A nanobody against a DUF1840 domain protein, followed variant by variant

The starting design is a nanobody, a single antibody domain of 116 residues, aimed at a DUF1840 domain-containing protein from Pseudomonadota. The structures and outcomes described here are all computed by a structural model; they are plausible, but none has been tested by experiment. Residues are numbered sequentially along each chain, so binder positions may not match standard antibody numbering.

Target sequence: MLVKFDSHVGSFSMFGETAETLLHMMGHSGTIPSAILAEDIPAALARLEQAVAVAPDPPEADDDDEDPEKKSPVSLRQRAFPLIELLRRAAEGGHSVTWSKA

Starting nanobody: EVQLVESGGGLVQAGGSLGLSCSASGLDISHYIMGWYRQAPGKQREFVARIISDGHKNYADTVKGRFTISRDNAKNTVYLQMNSLKPEDTAVYYCSSDRFLRPAYWGQGTLVTVSS

A model of the two together, with the target as the first chain:
Amino acid sequence: MLVKFDSHVGSFSMFGETAETLLHMMGHSGTIPSAILAEDIPAALARLEQAVAVAPDPPEADDDDEDPEKKSPVSLRQRAFPLIELLRRAAEGGHSVTWSKA
Amino acid sequence: EVQLVESGGGLVQAGGSLGLSCSASGLDISHYIMGWYRQAPGKQREFVARIISDGHKNYADTVKGRFTISRDNAKNTVYLQMNSLKPEDTAVYYCSSDRFLRPAYWGQGTLVTVSS
């Protein structure tokens, strides 16, 4: 499932499991569809950035170097980057952000 | 204290229309996400519609094209216009408010009965 985040300042999509995780980290219930008001974004962004900064990196593949199916090299911080940038730009412009199933 | 008071519910024939109102006090709806949910007997409460302070609206698929959410910030009131009503729309309709890191508030509900 893809979730689309949308604002006047841009939009992007991400996998729904990642979206729910990030929404919870920023202090939202994780409800889809939903929204965040522009004036609430700075507090949400601070919570999200702090949460992803302390989130454990994905474990490396097991001791078997031949198992490419266990590749998950992208950290949660890296997967969060588009959302963080959208939120930052929306707050700067005074715009809300909404999200819904793509 | 925050109060959300729904009104406008009643009995209406299938195919008919009904307008609901939600009058808010104790909060300024222009700073909240306002919404409507409904609960039919024996079912879970379900999302119907949402309106945000910048004018964006969201609808459940089951009501798109038939229901319209709106608001009047000067009256601190949210509306739900329901057209082309079906018996399946029979439920208690609840007004809700939501804001990040604030308690959610709910009205006591207004009953809508759609007869065939």
């Amino acid at each position: 499932m893809l979730v689309k985040f949308d604002s006047h300042v841009g939009s992007f999509s991400m996998f729904g499991e990642t979206a729910e995780t990030l929404l919870h980290m920023m202090g939202h219930s994780g409800t889809i569809p939903s929204a965040i008001l522009a004036e609430d974004i700075p507090a949400a962004l601070a919570r999200l950035e702090q949460a992803v900064a302390v989130a454990p990196d994905p474990p490396e593949a097991d001791d078997d170097d031949e198992d490419p199916e266990k590749k998950s090299p992208v950290s949660l911080r890296q997967r969060a980057f588009p959302l963080i940038e959208l939120l930052r730009r929306a707050a700067e412009g005074g715009h809300s952000v909404t999200w819904s199933k793509a | 204290e925050v109060q959300l008071v729904e009104s406008g519910g009643g009995l209406v024939q299938a195919g008919g229309s009904l307008g609901l109102s939600c009058s808010a006090s104790g909060l300024d709806i222009s700073h909240y996400i306002m919404g409507w949910y409904r609960q039919a007997p024996g079912k879970q409460r379900e999302f119907v519609a949402r309106i945000i302070s910048d004018g964006h609206k969201n609808y459940a698929d089951t009501v798109k094209g038939r229901f319209t959410i709106s608001r009047d910030n000067a009256k601190n009131t949210v509306y739900l216009q329901m057209n082309s009503l079906k018996p399946e729309d029979t439920a208690v309709y609840y007004c809700s408010s939501d804001r990040f890191l604030r308690p959610a508030y709910w009205g006591q509900g207004t009953l809508v009965t759609v007869s065939s």

The nanobody sits across a surface built from two strand segments of the target (Ser34 to Ile36 and Thr98 to Ser100), the loops beside them, and a helix carrying Glu39, Asp40, Ala43, Ala44 and Arg47. Its third loop, CDR3, covers the helix. There the binder's Phe100 lies in a largely nonpolar pocket formed by Met26, Gly27, His28, Ile36, Asp40, Ala43 and Ala44, while Arg99 pairs with the acidic Glu39 and Asp40 and Leu101 rests on the target's Arg47. CDR2 covers the strands: Ile52 lies against Ala35 and Thr98, Arg50 hydrogen-bonds to the backbone of Pro33, and Asp54 hydrogen-bonds to Ser96. From CDR1, Ile33 touches Ala35 and Leu37 and His31 hydrogen-bonds to Glu39. Phe47, a framework residue, covers Pro33. This design is the first current lead.

The first variant carries two mutations, Asn58 to Leu in CDR2 and Arg99 to Tyr in CDR3. Its predicted target affinity, set against the current lead, is lower, so the lead stays. Asn58 has no steady contact with the target to begin with, whereas Arg99 holds salt bridges to the target's Glu39 and Asp40 and also touches Leu37. The model places neither new side chain with confidence. Tyrosine has no positive charge to offer the two acids, which may explain the drop, although the change at 58 cannot be excluded as a contributor.

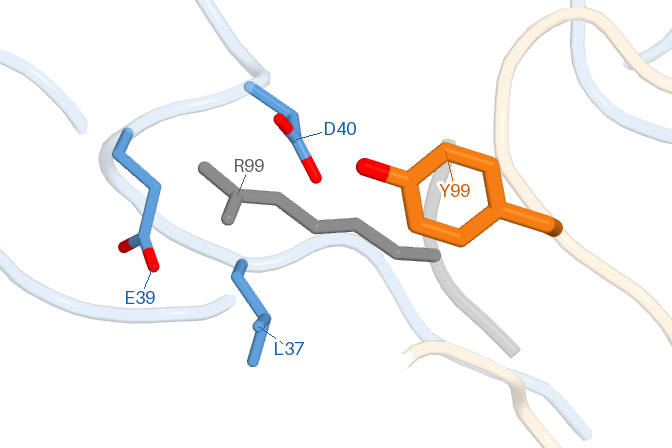
Close-up of Arg99 to Tyr, with the old side chain in gray, the new one in orange and the target's Leu37, Glu39 and Asp40 in blue. Dashes in these pictures mark polar contacts in a single prediction; the description keeps to bonds found in a majority of the models.

Next come Ile52 to Val in CDR2 and Arg99 to Lys in CDR3. Engagement of the target by this variant is predicted to persist unchanged, and the current lead is kept. Lys99 retains the salt bridges to Glu39 and Asp40 and still lies against Asp40, though it gives up Leu37. Val52, a smaller side chain than isoleucine, makes only marginal contact with the target's Ala35, Leu37 and Ser96. The preserved positive charge at 99 probably helps keep the pair level with the lead.

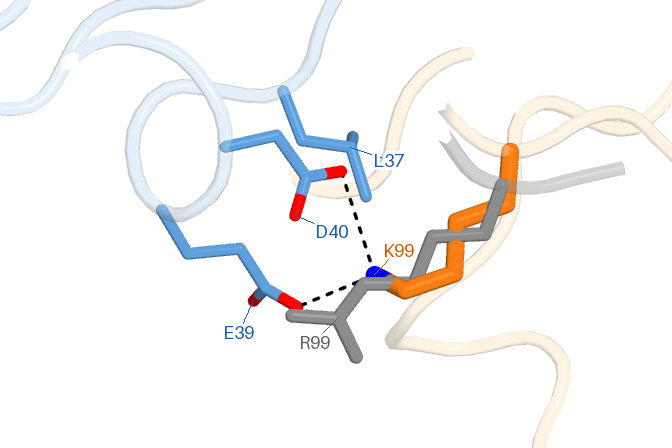
Close-up of Arg99 to Lys, shown with the target's Leu37, Glu39 and Asp40.

The third variant changes two neighbors in CDR3, Phe100 to Trp and Leu101 to Ser. Against the current lead it likely ties on binding, and it is not carried forward. Phe100 is the residue buried against Met26, Gly27, His28, Ile36 and the helix, and Leu101 lies on the target's Arg47. Neither replacement settles into a position the model trusts, so the contacts cannot explain the tie. Tryptophan is at least still large and aromatic, which is compatible with a pocket that accepts phenylalanine.

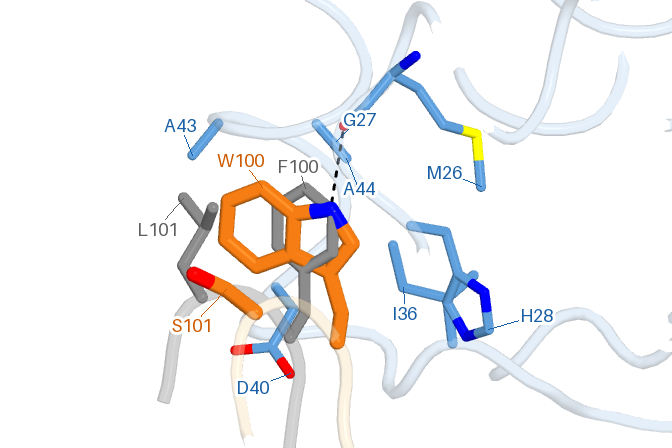
Close-up of Phe100 to Trp and Leu101 to Ser, with the target's Met26, Gly27, His28, Ile36, Asp40, Ala43 and Ala44.

A single mutation follows, Ile52 to Leu in CDR2. The variant is set against the current lead, and its predicted binding to the target is indistinguishable, so the lead stands. Ile52 lies on Ala35 and Thr98 of the target's strands. Leu52 has no confidently modelled position, but it is the same size as isoleucine and just as greasy, so a small effect is unsurprising.

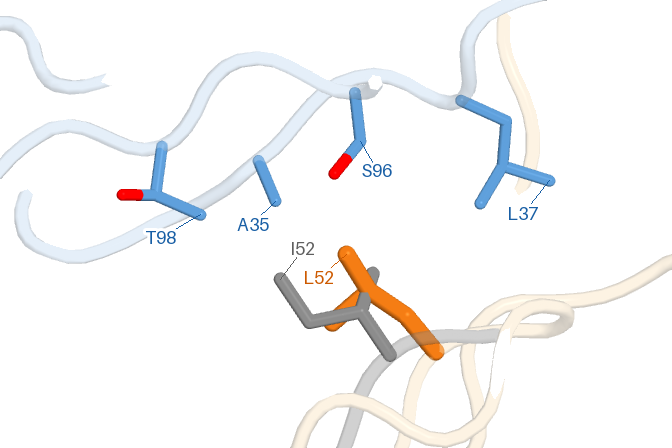
Close-up of Ile52 to Leu, with the target's Ala35, Leu37, Ser96 and Thr98.

Arg99 to Val is then tried alone. The predicted outcome for engagement of the target is a loss, and the current lead is retained. With no second mutation to share the blame, the effect belongs to position 99. The arginine's salt bridges to Glu39 and Asp40 have no equivalent in an uncharged valine, whose own placement is uncertain. The likeliest reading is that the acidic pair on the target's helix wants a positive charge opposite it.

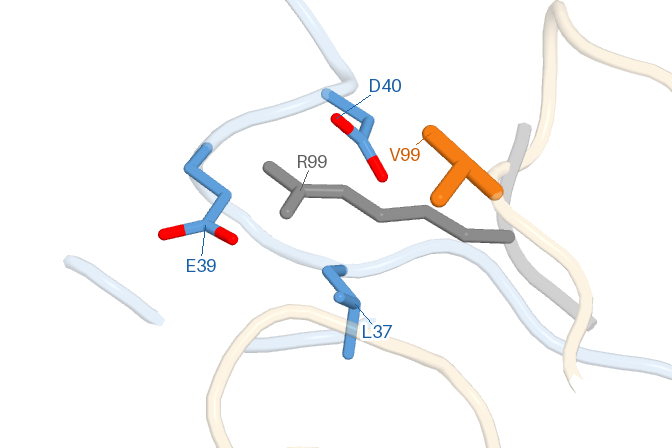
Close-up of Arg99 to Val, with the target's Leu37, Glu39 and Asp40.

Another CDR3 pair is Arg99 to Asp with Phe100 to Ile. Predicted affinity for the target is lower than the current lead's, and the variant is set aside. Asp99 puts a negative charge where the lead has a positive one, facing the target's Glu39 and Asp40, and repulsion there is a reasonable suspect. Ile100 also replaces the aromatic ring in the pocket around Met26 and Ala44 with a smaller, aliphatic side chain. Neither new residue is confidently placed, and the two effects cannot be separated.

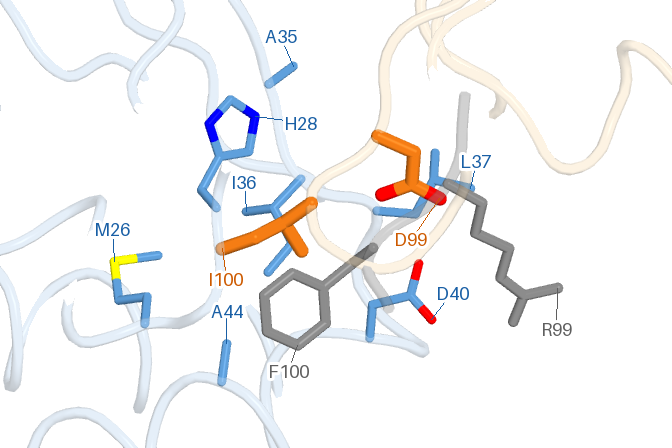
Close-up of Phe100 to Ile and Arg99 to Asp, with the target's Met26, His28, Ala35, Ile36, Leu37, Asp40 and Ala44.

Two CDR2 mutations come together next, Ile52 to Val and Asn58 to Tyr. Predicted engagement of the target holds steady, with no gain over the current lead, which remains in place. Val52 again makes only slight contact with Ala35, Leu37 and Ser96, where Ile52 covers Ala35 and Thr98. Tyr58, unlike the asparagine before it, reaches the target and lies against Thr98. The new contact at 58 may simply offset the thinner one at 52.

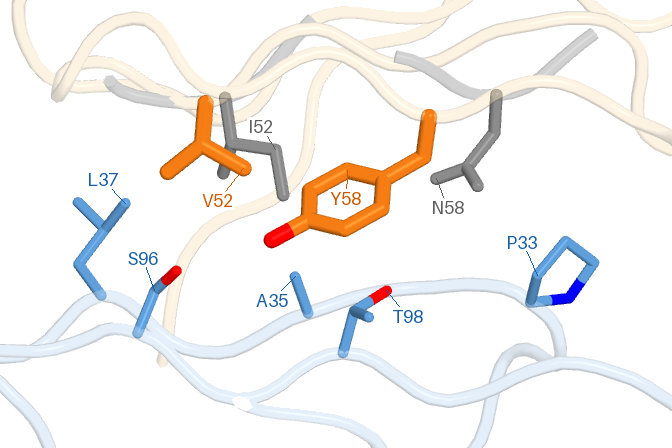
Close-up of Ile52 to Val and Asn58 to Tyr, with the target's Pro33, Ala35, Leu37, Ser96 and Thr98.

The next variant joins Tyr32 to Asp in CDR1 with Asp54 to Gly in CDR2. Against the current lead, it likely loses on binding, so the lead is unchanged. Tyr32 only grazes the target's Leu37, while Asp54 hydrogen-bonds to Ser96. Glycine has no side chain with which to make that bond, which probably accounts for part of the loss. The new charge at 32, beside a greasy leucine, may also contribute. The model is not confident of either residue's position.

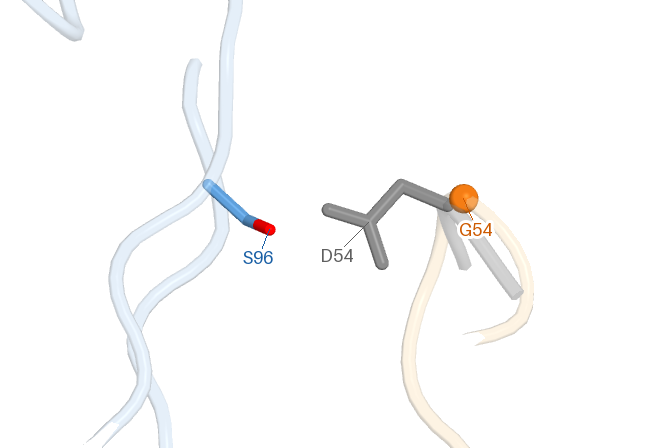
Close-up of Asp54 to Gly beside the target's Ser96, with the variant laid onto the earlier design's pose.

Phe100 to Tyr is a single mutation in CDR3. Set against the current lead, the variant is predicted to be superior in binding, and it becomes the new lead. Tyr100 keeps every contact of the phenylalanine, from Met26, Gly27 and His28 to Ile36, Asp40, Ala43 and Ala44, and adds a hydrogen bond to the backbone of Met26. Elsewhere, the unchanged Asn58 now touches Thr98. The plausible reason is that the added hydroxyl finds a polar partner without costing the ring its place.

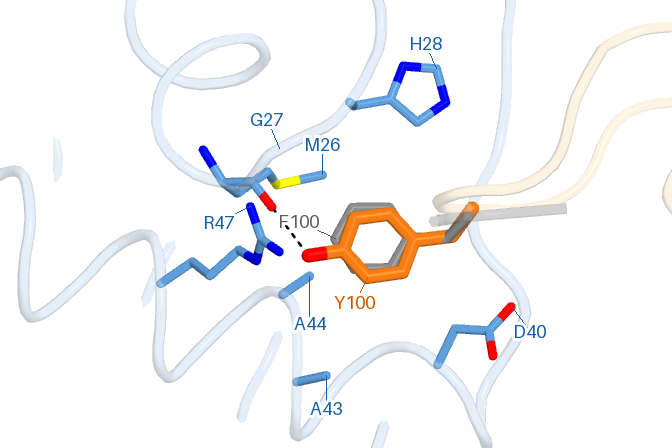
Close-up of Phe100 to Tyr, with the target's Met26, Gly27, His28, Asp40, Ala43, Ala44 and Arg47.

On that lead, two CDR2 residues change together, Arg50 to Leu and Ile52 to Thr. The predicted outcome for engagement of the target is a large improvement, and this variant takes over as the current lead. Arg50 hydrogen-bonds to the backbone of Pro33 and touches Pro33 and Ser34; Leu50 keeps only Ser34. Ile52, which in this lead touches Ala35 and Ser96, gives way to a threonine that lies on Leu37 and Ser96 and hydrogen-bonds to Ser96. Asn58 exchanges its contact with Thr98 for a hydrogen bond to Ser100, and Arg99 no longer touches Leu37. Threonine's ability to satisfy a polar neighbor may be part of the gain, but the mutations come as a pair and their shares are unknown.

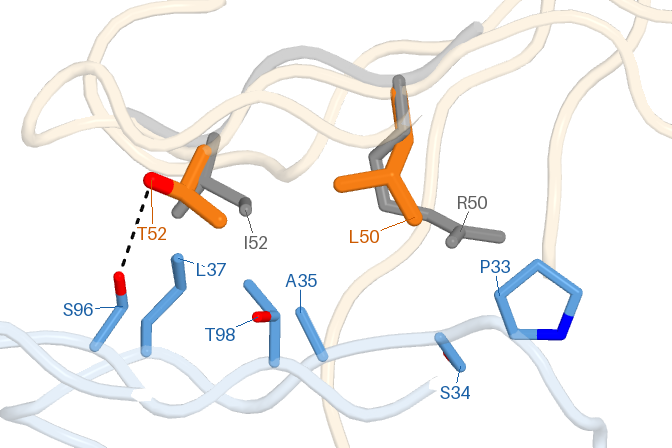
Close-up of Ile52 to Thr and Arg50 to Leu, with the target's Pro33, Ser34, Ala35, Leu37, Ser96 and Thr98.

Asn58 to Met in CDR2 and Asp98 to Glu in CDR3 are the next pair. Predicted target affinity is higher than the current lead's, and the variant becomes the lead. Asn58 gives up its hydrogen bond to Ser100, and Met58 instead spreads over Pro33, Thr98, Trp99 and Ser100. Asp98 scarcely meets Ser34, while the longer Glu98 hydrogen-bonds to His28 and Ser34. Nearby, Asp54 gains contact with His95 and His56 gains a hydrogen bond to Thr98. Greater reach at both positions is a fair explanation, but nothing here says which mutation matters more.

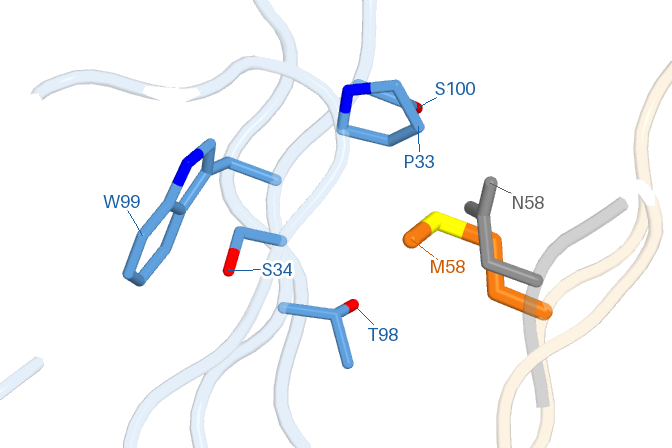
Close-up of Asn58 to Met, with the target's Pro33, Ser34, Thr98, Trp99 and Ser100.

Thr52 to Phe in CDR2 is now paired with Tyr100 to Phe in CDR3. Engagement of the target is predicted to wane severely, and the current lead is kept. Thr52 touches Leu37 and Ser96 and hydrogen-bonds to Ser96; Tyr100 hydrogen-bonds to the backbone of Met26 from within its pocket. Phenylalanine can make neither side-chain hydrogen bond, and at 52 it is also much bulkier. Both residues lack a confident position, so how the loss divides between them is open.

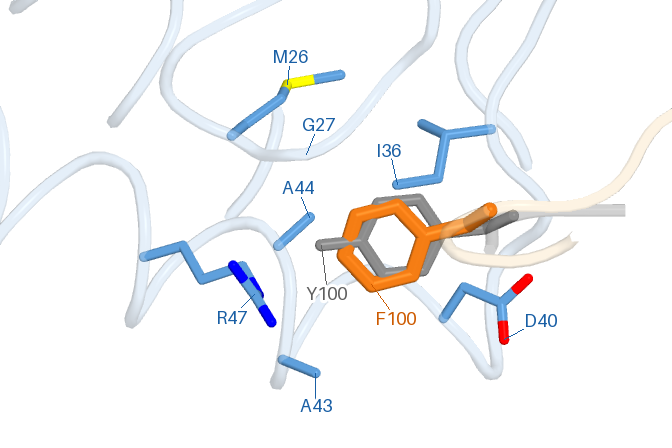
Close-up of Tyr100 to Phe, with the target's Met26, Gly27, Ile36, Asp40, Ala43, Ala44 and Arg47.

Tyr100 to Trp is tested alone. Against the current lead, it likely ties on binding, and the tyrosine stays. Trp100 keeps the hydrogen bond to the backbone of Met26 and the contacts with His28, Ile36, Asp40 and Ala44. It loses the packing on Met26 and Gly27 but picks up Ala43 and Arg47. Arg99 touches Leu37 again, while His56 drops its hydrogen bond to Thr98. Another large aromatic that can still hydrogen-bond seems an adequate substitute here.

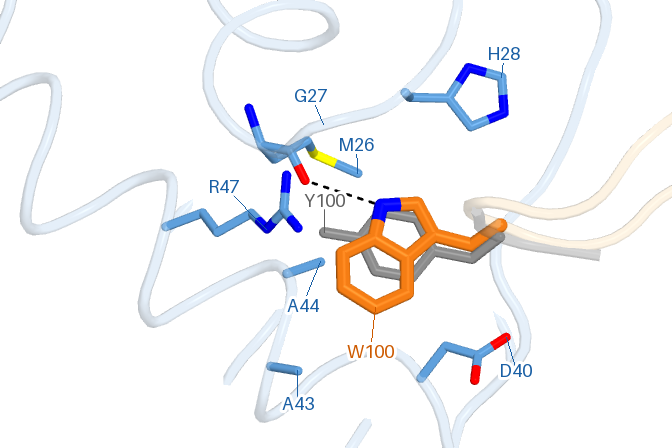
Close-up of Tyr100 to Trp, with the target's Met26, Gly27, His28, Asp40, Ala43, Ala44 and Arg47.

Leu50 to Phe in CDR2 comes with Leu101 to Met in CDR3. Set against the current lead, the variant is predicted to bind indistinguishably, so the lead does not change. Phe50 covers more of the target than Leu50, touching Pro33, Ala35 and Thr98 as well as Ser34, and Met101 stays on Arg47 as the leucine does. In exchange, His56 loses its hydrogen bonds to Asp6 and Thr98, though it now lies against Asp6, and Met58 comes away from Pro33. The larger ring's gains may be cancelled by these losses.

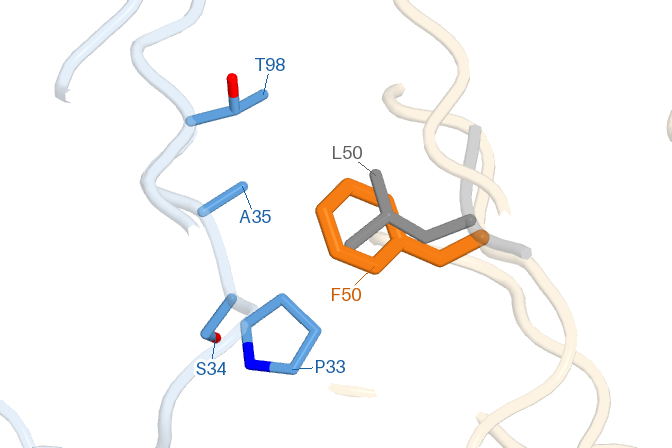
Close-up of Leu50 to Phe, with the target's Pro33, Ser34, Ala35 and Thr98.

The following variant combines Asp54 to His in CDR2 with Tyr100 to Gln in CDR3. Its predicted outcome for engagement of the target is a heavy loss, and the current lead is retained. Asp54 touches His95 and Ser96 and hydrogen-bonds to both the side chain and the backbone of Ser96; His54 has only faint contact, with Ala38, Glu39 and Gly94. Gln100 keeps the hydrogen bond to the backbone of Met26 but covers only His28, Ile36 and Asp40. The hydrogen bonds from Thr52 to Ser96 and from His56 to Asp6 and Thr98 vanish too, while Leu101 gains Gly27. Losing the aspartate's bonds and the aromatic ring together plausibly explains the size of the drop, without showing which costs more.

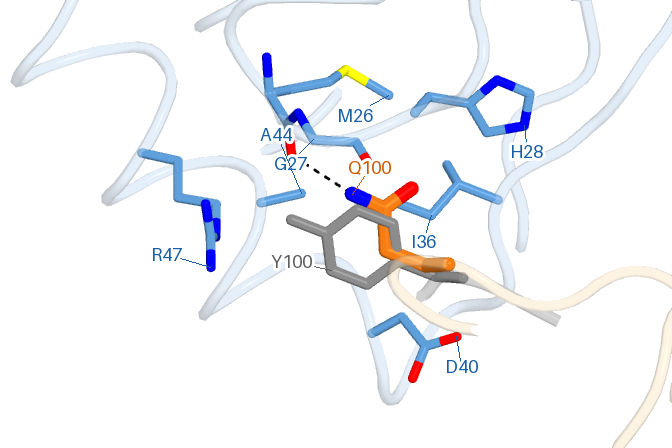
Close-up of Tyr100 to Gln, with the target's Met26, Gly27, His28, Ile36, Asp40, Ala44 and Arg47.

Tyr32 to Trp in CDR1 and Glu98 to Ser in CDR3 form the last pair. Predicted target affinity is similar to that of the current lead, which therefore stays. Trp32 grazes Leu37 just as the tyrosine does. Ser98 makes no steady contact, so the hydrogen bonds from Glu98 to His28 and Ser34 disappear. Those bonds may contribute little, or the tryptophan may compensate in a way the contacts do not reveal.

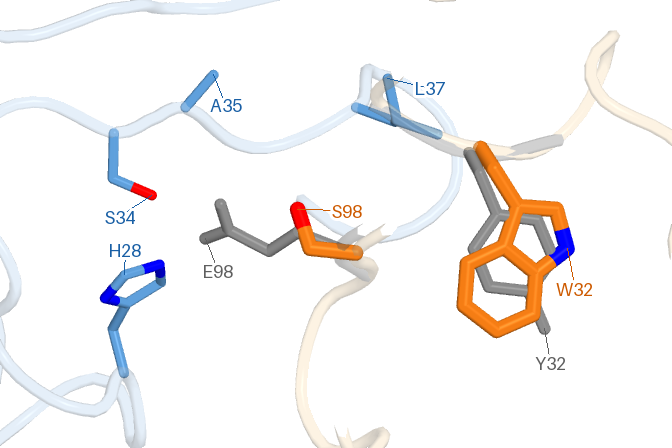
Close-up of Glu98 to Ser and Tyr32 to Trp, with the target's His28, Ser34, Ala35 and Leu37.

The best design is therefore the one that adds Asn58 to Met and Asp98 to Glu to the earlier Phe100 to Tyr, Arg50 to Leu and Ile52 to Thr. It is predicted to bind far better than the starting nanobody, and its modelled interface is confident.

Final nanobody: EVQLVESGGGLVQAGGSLGLSCSASGLDISHYIMGWYRQAPGKQREFVALITSDGHKMYADTVKGRFTISRDNAKNTVYLQMNSLKPEDTAVYYCSSERYLRPAYWGQGTLVTVSS

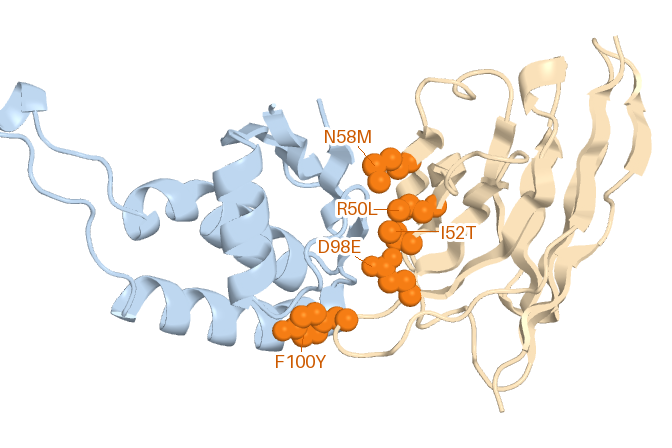
The whole final complex, with the target in pale blue, the binder in pale orange and the side chains that differ from the start as orange spheres.

What the predictions favor on this target is a binder that meets two different neighborhoods at once. Facing the helix, position 99 should be positively charged to pair with Glu39 and Asp40: lysine holds level alongside a second change, valine alone loses, and the tyrosine and aspartate variants lose as well. Position 100 favors a large aromatic, best one that can also hydrogen-bond to the backbone of Met26. Tyrosine improves on phenylalanine by itself and tryptophan matches tyrosine, whereas isoleucine and glutamine appear only in losing pairs.

Over the strands and the loop at Ser96, aspartate at 54 looks worth keeping, since both variants that remove it lose, though each carries another mutation. Threonine at 52 and leucine at 50 arrive together with a large gain, so their credit is shared. Valine or leucine in place of the original isoleucine at 52 changes little, while phenylalanine there belongs to a badly losing pair and is best avoided. Position 50 tolerates phenylalanine, at least alongside methionine at 101. At 58, a long, flexible, nonpolar side chain such as methionine suits the surface of Pro33, Thr98 and Trp99, but its gain is shared with glutamate at 98, a residue that can apparently be replaced by serine at little cost when tryptophan sits at 32. The clearest things to avoid are removing the positive charge at 99 and, with less certainty, giving up the aromatic ring at 100 or the aspartate at 54.